# Tuning a nanobody against an archaeal DUF424 protein

The target, an archaeal DUF424 domain-containing protein: MLVRIHEVEQQGFKEIVVALCDTELIGKTLSDDFFVNPRFYQGEHLRNKRALDVIRGASMVNAIGNKSVSFLIKHGFVKENETVRIDGVMHAQIFVVEERRT

The starting nanobody (VHH): QVQLQESGGGLVQAGDSLRLSCTTSGSDFDVLNMGWFRQAPGEEREFGASIHVNNGKEYADSVKGRFTISRDNAKNTVYLQMNSLKAEDTAVYYCAASLFFFLDEPGGPGYWGQGTQVTVSS

Structure prediction before any mutation:
């Protein structure tokens, strides 16, 4: 699972967008012209604990791939019925709300 | 701060084609969903077209089949190719961008260009 961090600044606030992608999907085009854009999805392999910390700090997460989306489901960020499939590949786009940490 | 720079507007005849461009920084381009809205005199701003970072495209019914949105990742630019232009296409065209999955969500796009005038004469 590749993890990519994007930052966008708006009026003194930073928004954190995290892209998750199964490694084998990078640069592929799925059905409906869905492009697994390397400029958005190309990131790094992180250990699970580090990946979770990155995801919890995000404003938004965009994930493509069965491994990447299953990781989000396993850790309670999205329910399976809130995901979609493109060529049998799971995709999820979520807002991350973090009210408490402890 | 996100800045969107439009170009390509002008005066054309009905039936002509015109291509609008919208450029932003590479880091903003990589993460923003981008598109075009337009505003005719005395009208509210209306959605025209959008393109997602994953190449997903949406069009308003009034422009389907005549307008094509595309991305050029090498130039950090989104294009709106406008074919078979009509007098009713006369408007100020605004590049717009959002972190949201769709540009027409409640609250509208988070980022706007200055607008470029397109005038279509008979």
């Amino acid at each position: 699972m590749l993890v990519r961090i994007h930052e966008v600044e708006q009026q003194g606030f930073k928004e954190i967008v995290v892209a998750l992608c199964d490694t084998e999907l990078i640069g592929k085009t799925l059905s409906d012209d869905f492009f697994v854009n390397p400029r958005f999805y190309q990131g790094e392999h992180l250990r699970n604990k580090r990946a979770l910390d990155v995801i919890r700090g995000a404003s938004m997460v965009n994930a493509i791939g069965n491994k990447s989306v299953s990781f989000l489901i396993k850790h309670g960020f999205v329910k399976e019925n809130e995901t979609v499939r493109i060529d049998g590949v799971m995709h999820a786009q979520i807002f991350v709300v973090e009210e408490r940490r402890t | 701060q996100v800045q969107l720079q439009e170009s390509g507007g002008g005066l054309v005849q009905a039936g002509d084609s015109l291509r609008l461009s919208c450029t932003t920084s590479g880091s903003d381009f990589d993460v923003l969903n981008m598109g075009w809205f337009r505003q005719a005199p005395g009208e509210e701003r209306e959605f025209g077209a959008s393109i997602h970072v994953n190449n997903g495209k949406e069009y308003a019914d009034s422009v389907k089949g005549r307008f094509t949105i595309s991305r050029d990742n090498a130039k950090n630019t989104v294009y709106l190719q406008m074919n078979s232009l009509k007098a009713e296409d006369t408007a100020v065209y605004y590049c717009a961008a959002s972190l949201f999955f769709f540009l027409d969500e409640p609250g509208g796009p988070g980022y706007w260009g200055q607008g470029t005038q397109v005038t279509v004469s008979s």

The site is mostly strand surface, with a greasy patch formed by the target's Val8, Val17, Met60 and Phe95, plus Phe40 from a helix. Around it lie target Gln10, Gln11 and Gln93, a strand carrying Phe34 and Phe35, and the helical Arg39.

Every structure and binding effect here is a computer prediction, not a measurement. Numbering is sequential along each chain, not an antibody scheme. Substitutions are always in the binder, and each round builds on the current lead, initially the starting design.

## CDR2 and the edges of the site

Round 1 tries G26I, N54L and Y111D. Binder Gly26 grazes target Arg39, Asn54 rests on target Phe34 and pairs backbones with Phe35, and Tyr111 lies against target Gln10 and hydrogen-bonds to it. Predicted binding comes out much weaker than for the current lead. The variant has no reliable placement, so there are no new contacts to explain why.

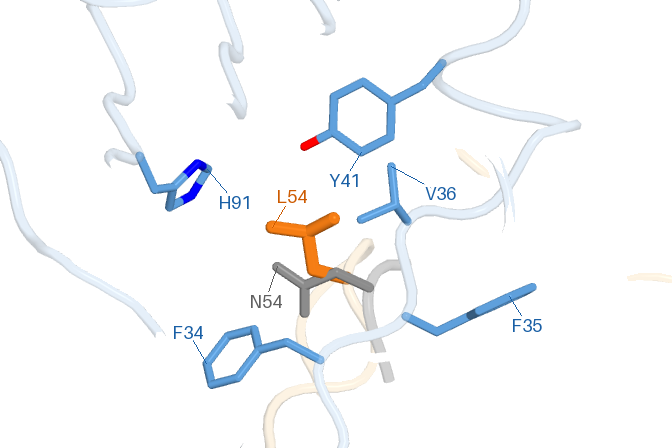
N54L beside target Phe34 and Phe35, with the old side chain gray, the new one orange and target residues blue. Dashes in these pictures mark polar contacts in a single prediction; some don't hold up in repeat predictions, and the text doesn't count them.

Round 2 combines D28F, V31I and Y111Q, again replacing the tyrosine at target Gln10. Binder Asp28 brushes target Val8, while Val31 nestles against target His6, Val8 and Val17. In simulations, this variant is predicted to bind far less favorably, and its position is uncertain. Extra bulk in CDR1 might crowd that strand surface.

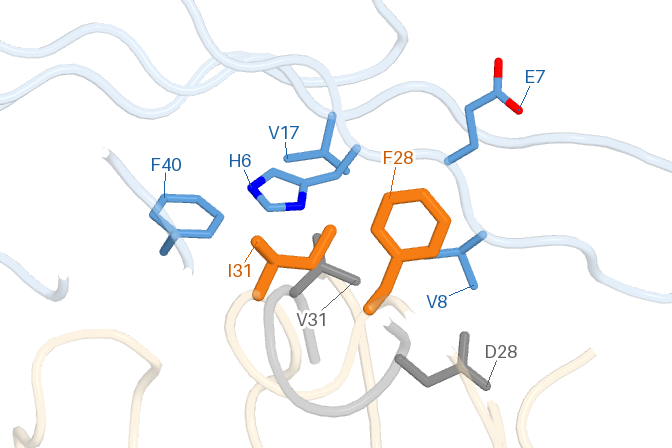
V31I and D28F overlaid on the earlier pose, near target His6, Val8 and Val17.

Round 3 brings N54D, G110K and Y111Q. Binder Asn54 lies along target Phe34 and Phe35, and Gly110 skims target Gln10 beside Tyr111. Predicted affinity stands well below that of the current lead. Without a dependable model of the complex, neither new charge can be singled out.

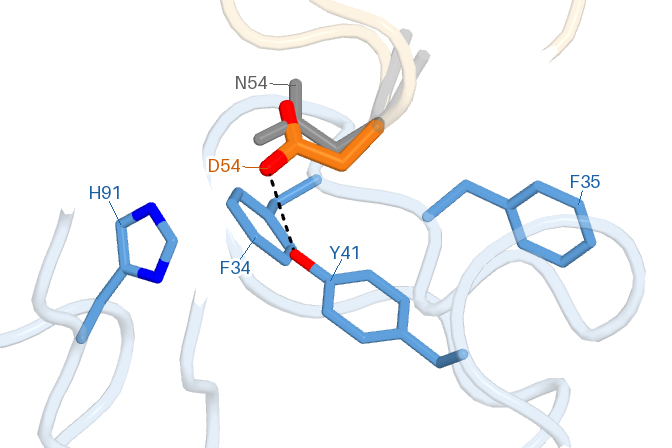
N54D near target Phe34, Phe35 and Tyr41.

Round 4 makes H52Y, N54G and F101Y. Besides Asn54 at target Phe34, this alters the binder's hold on target Gln93, which His52 hydrogen-bonds to and Phe101 leans against. If tested, it is expected to come out far behind. No clear binding mode emerges, though larger rings near Gln93 or a floppier CDR2 could plausibly contribute.

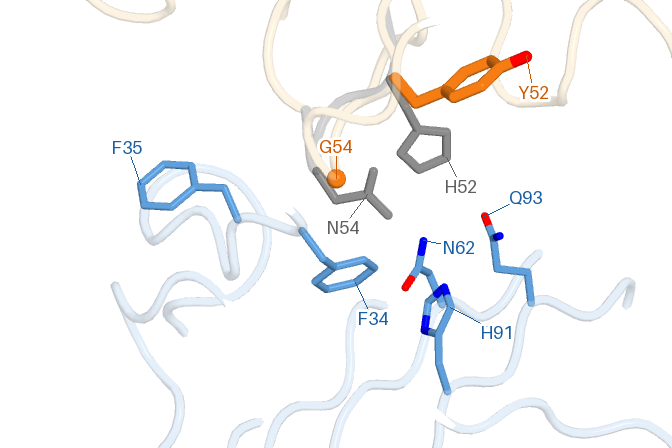
N54G and H52Y overlaid on the earlier pose, with target Phe34, Phe35 and Gln93.

## CDR3 and its surroundings

Round 5 replaces a run of CDR3 aromatics with F100L, F101S and F102N. Binder Phe100 sits on target Phe95, Phe101 sits on target Gln93, and Phe102 has no stable partner. The set is predicted to be beneficial for binding, and becomes the current lead.

Leu100 now contacts target Val17, Phe40, Met60 and Gln93, and its backbone hydrogen-bonds to Gln93. Ser101 only grazes the target, and Asn102 stays clear. Binder Val31 trades target Val17 for Phe40. Leucine probably fits the greasy patch better than a rigid ring, although trimming its neighbors may be what lets it in.

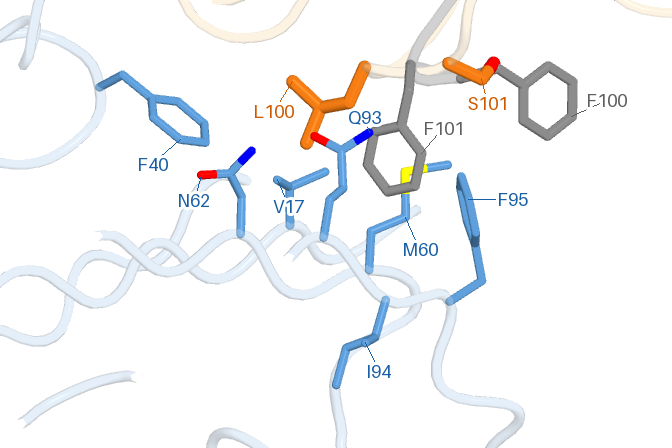
F100L and F101S among target Val17, Phe40, Met60, Gln93 and Phe95.

Round 6 tries N33S, G108D and Y111E. Binder Asn33 and Gly108 have no lasting target contact, while Tyr111 holds target Gln10. Binding is predicted to come out much weaker. The nanobody shifts, with Glu111 hydrogen-bonding to the backbone of target Gln11 and Leu99 picking up Gln10 and Val17. Meanwhile binder Val31 leaves target Val8, and the backbones of binder Val53 and Asn73 lose their bonds to target Asn37 and Arg39. Gains at one edge seem to cost the other.

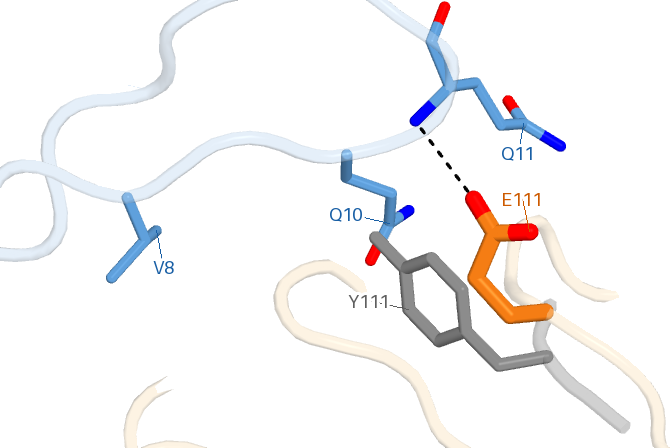
Y111E beside target Gln10 and Gln11.

Round 7 pairs Y111E with G26L and F29Y. Binder Gly26 and Phe29 both lightly touch target Arg39, away from Tyr111 at target Gln10. The simulated variant is predicted to bind far less favorably and finds no convincing position. The CDR1 changes could distort that loop, but their effect cannot be separated from the glutamate's.

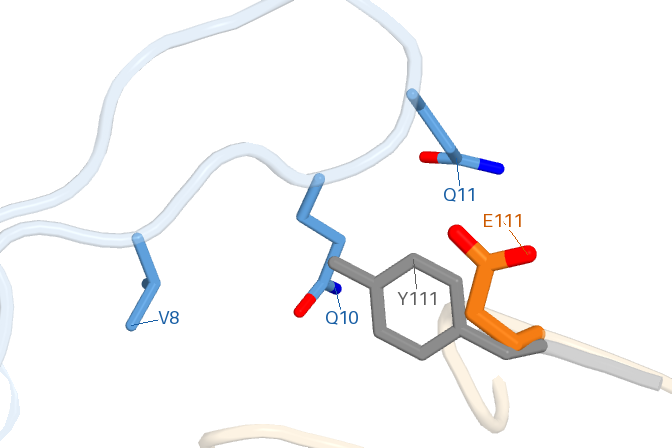
Y111E near target Val8, Gln10 and Gln11.

Round 8 shrinks side chains with N54S, N55S and S101G. Binder Asn54 contacts target Phe34 and Phe35, Asn55 hydrogen-bonds to the backbone of target Asp33, and Ser101 skims target Gln93 and Phe95. Computed affinity stands far below the current lead's, and the placement is unreliable. Serine may cover Phe34 poorly, and glycine may loosen CDR3.

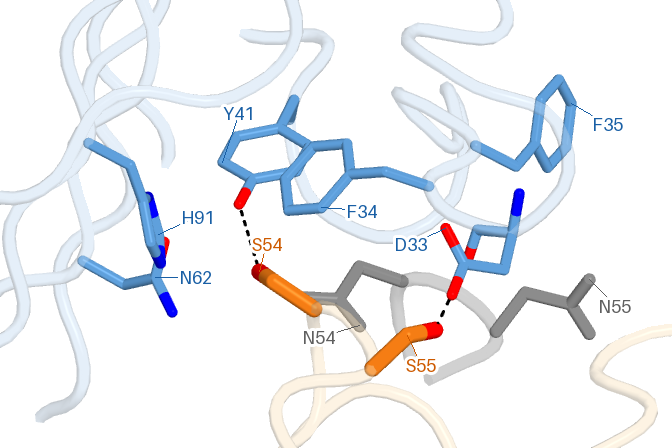
N54S and N55S along target Asp33, Phe34 and Phe35.

## The hydrophobic center

Round 9 introduces V31P, L100E and G108E. Binder Val31 touches target His6, Val8 and Phe40, Leu100 occupies the patch around target Val17 and Met60, and Gly108 is free of the target. This variant is expected to come out well behind if tested. Its pose is unresolved, but burying a carboxylate among nonpolar side chains is generally costly, making Glu100 a reasonable suspect.

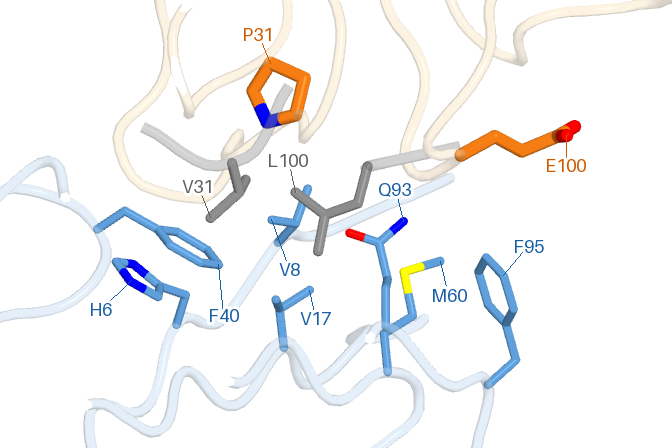
L100E and V31P overlaid on the earlier pose, with target Val8, Val17, Phe40 and Met60.

Round 10 makes F29L, L100I and S101A. Binder Leu100 is in the central patch, while Phe29 grazes target Arg39 and Ser101 grazes target Gln93 and Phe95. The set is predicted to be strongly detrimental, with no trustworthy pose. Isoleucine branches closer to the backbone than leucine, so shape may matter as much as greasiness, though F29L could also disturb CDR1.

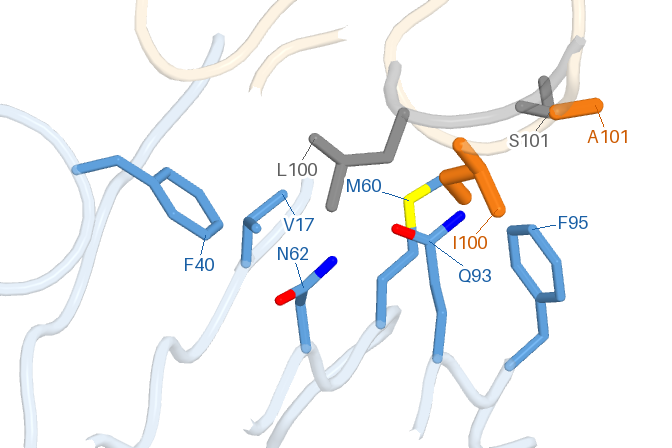
L100I and S101A overlaid on the earlier pose, near target Met60, Gln93 and Phe95.

Round 11 combines V53A, L99M and L100Y. Binder Val53 rests on target Phe40 and bonds to Asn37 through its backbone. Leu99 lies against target Val8, Glu15 and Met60, next to Leu100 in the patch. Modelled binding comes out much weaker, in a different pose. Ala53 loses steady contact, Met99 merely brushes target Val8 and Gln10, and Tyr100 moves to His6, Val8 and Phe40. The tyrosine may be too large for leucine's spot.

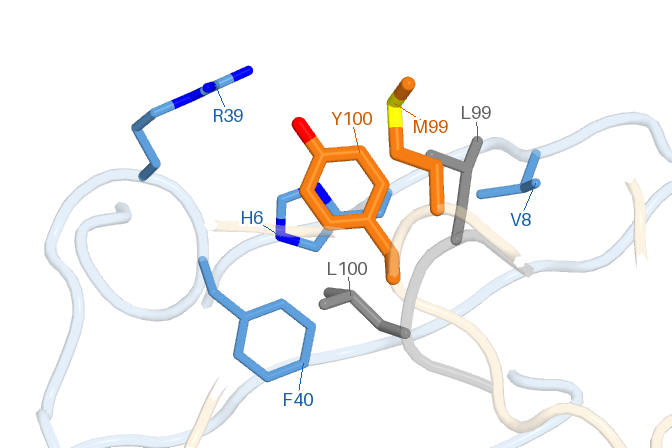
L100Y and L99M with target His6, Val8 and Phe40, the old binder overlaid on the new pose.

Round 12 tests F29Y, N54D and L99F. Binder Phe29 skims target Arg39, Asn54 sits at target Phe34 and Phe35, and Leu99 spans target Val8, Glu15 and Met60. In simulations, the variant is predicted to bind much less favorably. Tyr29 and Asp54 keep their predecessors' contacts, but Phe99 lies on target Val8 and Gln10, away from Glu15 and Met60. Binder Leu100 loses target Val17, Asn55 loses Asp33, and Tyr111 swaps its Gln10 bond for the backbones of Glu9 and Gln11. The ring at 99 may keep CDR3 from seating fully.

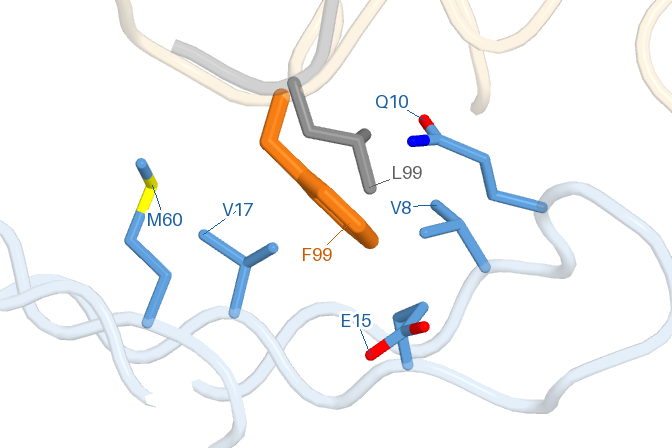
L99F among target Val8, Gln10, Glu15 and Met60.

Round 13 uses D30G, L99W and Y111M. Binder Asp30 forms a salt bridge with target Arg39, Leu99 reaches target Met60, and Tyr111 bonds to target Gln10. Predicted affinity stands far below that of the current lead, with no credible placement. Losing the charge pair and adding a bulky ring at 99 are both plausible causes.

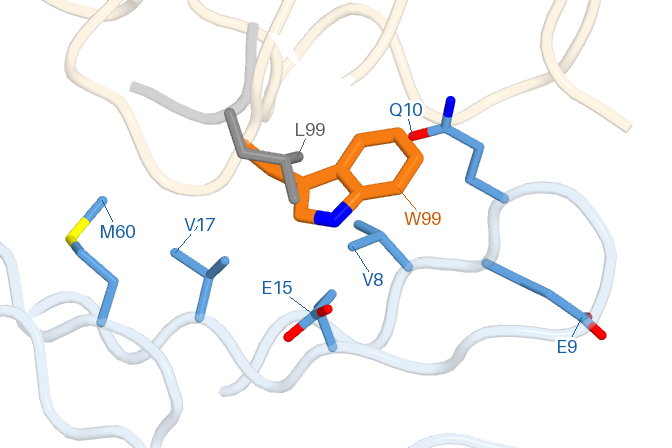
L99W near target Val8, Glu15, Val17 and Met60.

Round 14 applies V31P, N55G and L100E. Binder Val31 meets target His6, Val8 and Phe40, Asn55 bonds to target Asp33, and Leu100 fills the central patch. If tested, it is expected to fall far behind. Pro31 keeps valine's contacts and adds target Val17, but Gly55 and Glu100 have no steady partners. Binder Gln1, Val2 and Ser27 gain contacts along target Val8 to Gln11, while Val53 loses its bond to target Asn37, Asn76 loses Arg39 and Leu99 loses Met60. This suggests the glutamate avoids the greasy surface.

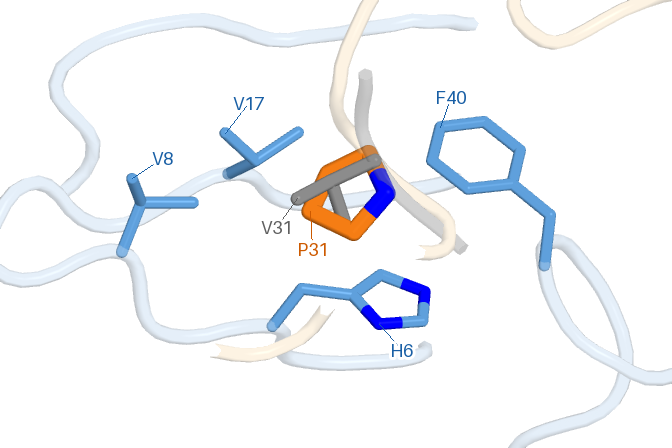
V31P against target His6, Val8, Val17 and Phe40.

Round 15 tries D30E, L100N and Y111S. These replace the binder's aspartate at target Arg39, leucine in the patch and tyrosine at target Gln10. The combination is predicted to be highly detrimental, and the pose is uncertain. Asparagine is roughly leucine's size but polar, which again hints that position 100 needs a nonpolar side chain.

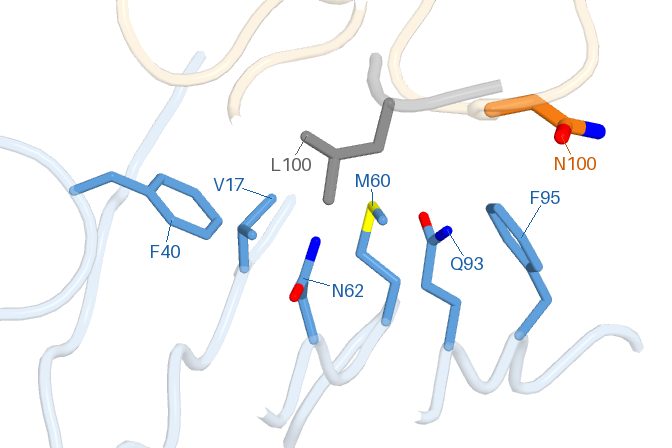
L100N near target Val17, Phe40, Met60 and Gln93.

## The rim at target Phe34 and Gln10

Round 16 makes D28S, G56V and Y111E. Binder Asp28 brushes target Val8, Gly56 has no steady contact, and Tyr111 holds target Gln10. Predicted binding comes out stronger, and this becomes the current lead.

Val56 now lies against target Phe34, while Ser28 still grazes Val8 and Glu111 only skims Gln10 and Gln11. Binder Asn73 trades its hydrogen bond to target Arg39 for simple contact, Val31 loses Val8, and Asn55 loses its bond to Asp33. Covering the Phe34 ring is the likeliest gain, though it is not isolated. Y111E also appeared in rounds 6 and 7, so its companions evidently matter, and the tyrosine is replaceable.

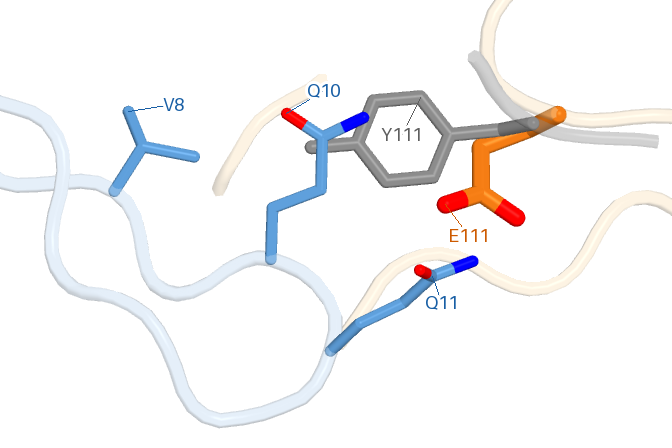
Y111E alongside target Gln10 and Gln11.

Round 17 introduces L32F, E58N and G110D. Binder Leu32 and Glu58 have no stable target partners, and Gly110 lightly touches target Gln10 and Gln11. In simulations, the variant is predicted to bind more favorably than the current lead, and so replaces it.

Phe32 settles on target Val8 and Gln10, Asp110 bonds through its backbone to Gln11, and Asn58 stays clear. Binder Glu111 now hydrogen-bonds to target Gln10, Val31 regains Val8, and Gln1 pairs backbones with Glu9. The new ring and hydrogen bonds probably secure this edge together.

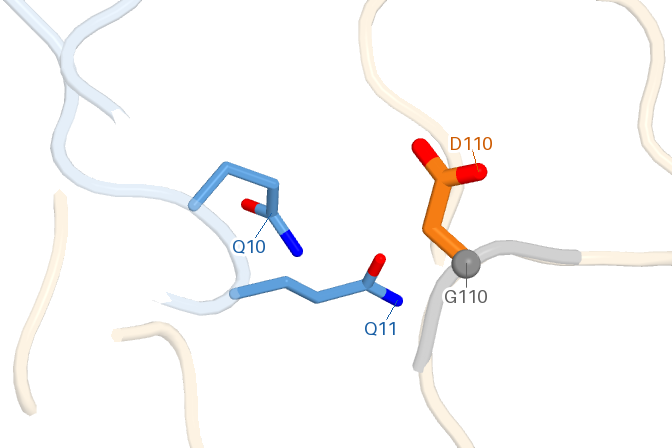
G110D next to target Gln10 and Gln11.

## What the target wants from a binder

The best design overall carries the substitutions from rounds 5, 16 and 17. It has a confidently modelled interface and is predicted to bind far better than the start.

Its sequence: QVQLQESGGGLVQAGDSLRLSCTTSGSSFDVFNMGWFRQAPGEEREFGASIHVNNVKNYADSVKGRFTISRDNAKNTVYLQMNSLKAEDTAVYYCAASLLSNLDEPGGPDEWGQGTQVTVSS

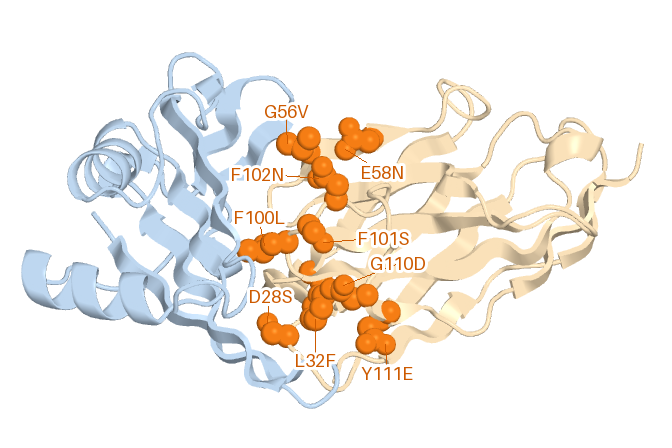
The final complex, with the target pale blue, the binder pale orange and side chains that differ from the start as orange spheres.

The predictions favor an aliphatic center, with binder Leu99 and Leu100 covering target Val17 and Met60, a small residue at 101, and Val31 against target His6, Val8 and Phe40. Around it they favor nonpolar cover from binder Phe32 on target Val8 and Gln10, Val53 on Phe40, and Val56 on Phe34.

At the rim, the favored design keeps binder Asp30 paired with target Arg39 and Asn54 backbone-bonded to target Phe35, while binder positions 1, 110 and 111 hydrogen-bond along target Glu9 to Gln11.

The predictions disfavor aromatic rings at binder positions 99 and 100, polar or charged side chains at 100, and replacements for Asn54. Because substitutions always came in groups, these are trends rather than proven effects of single residues.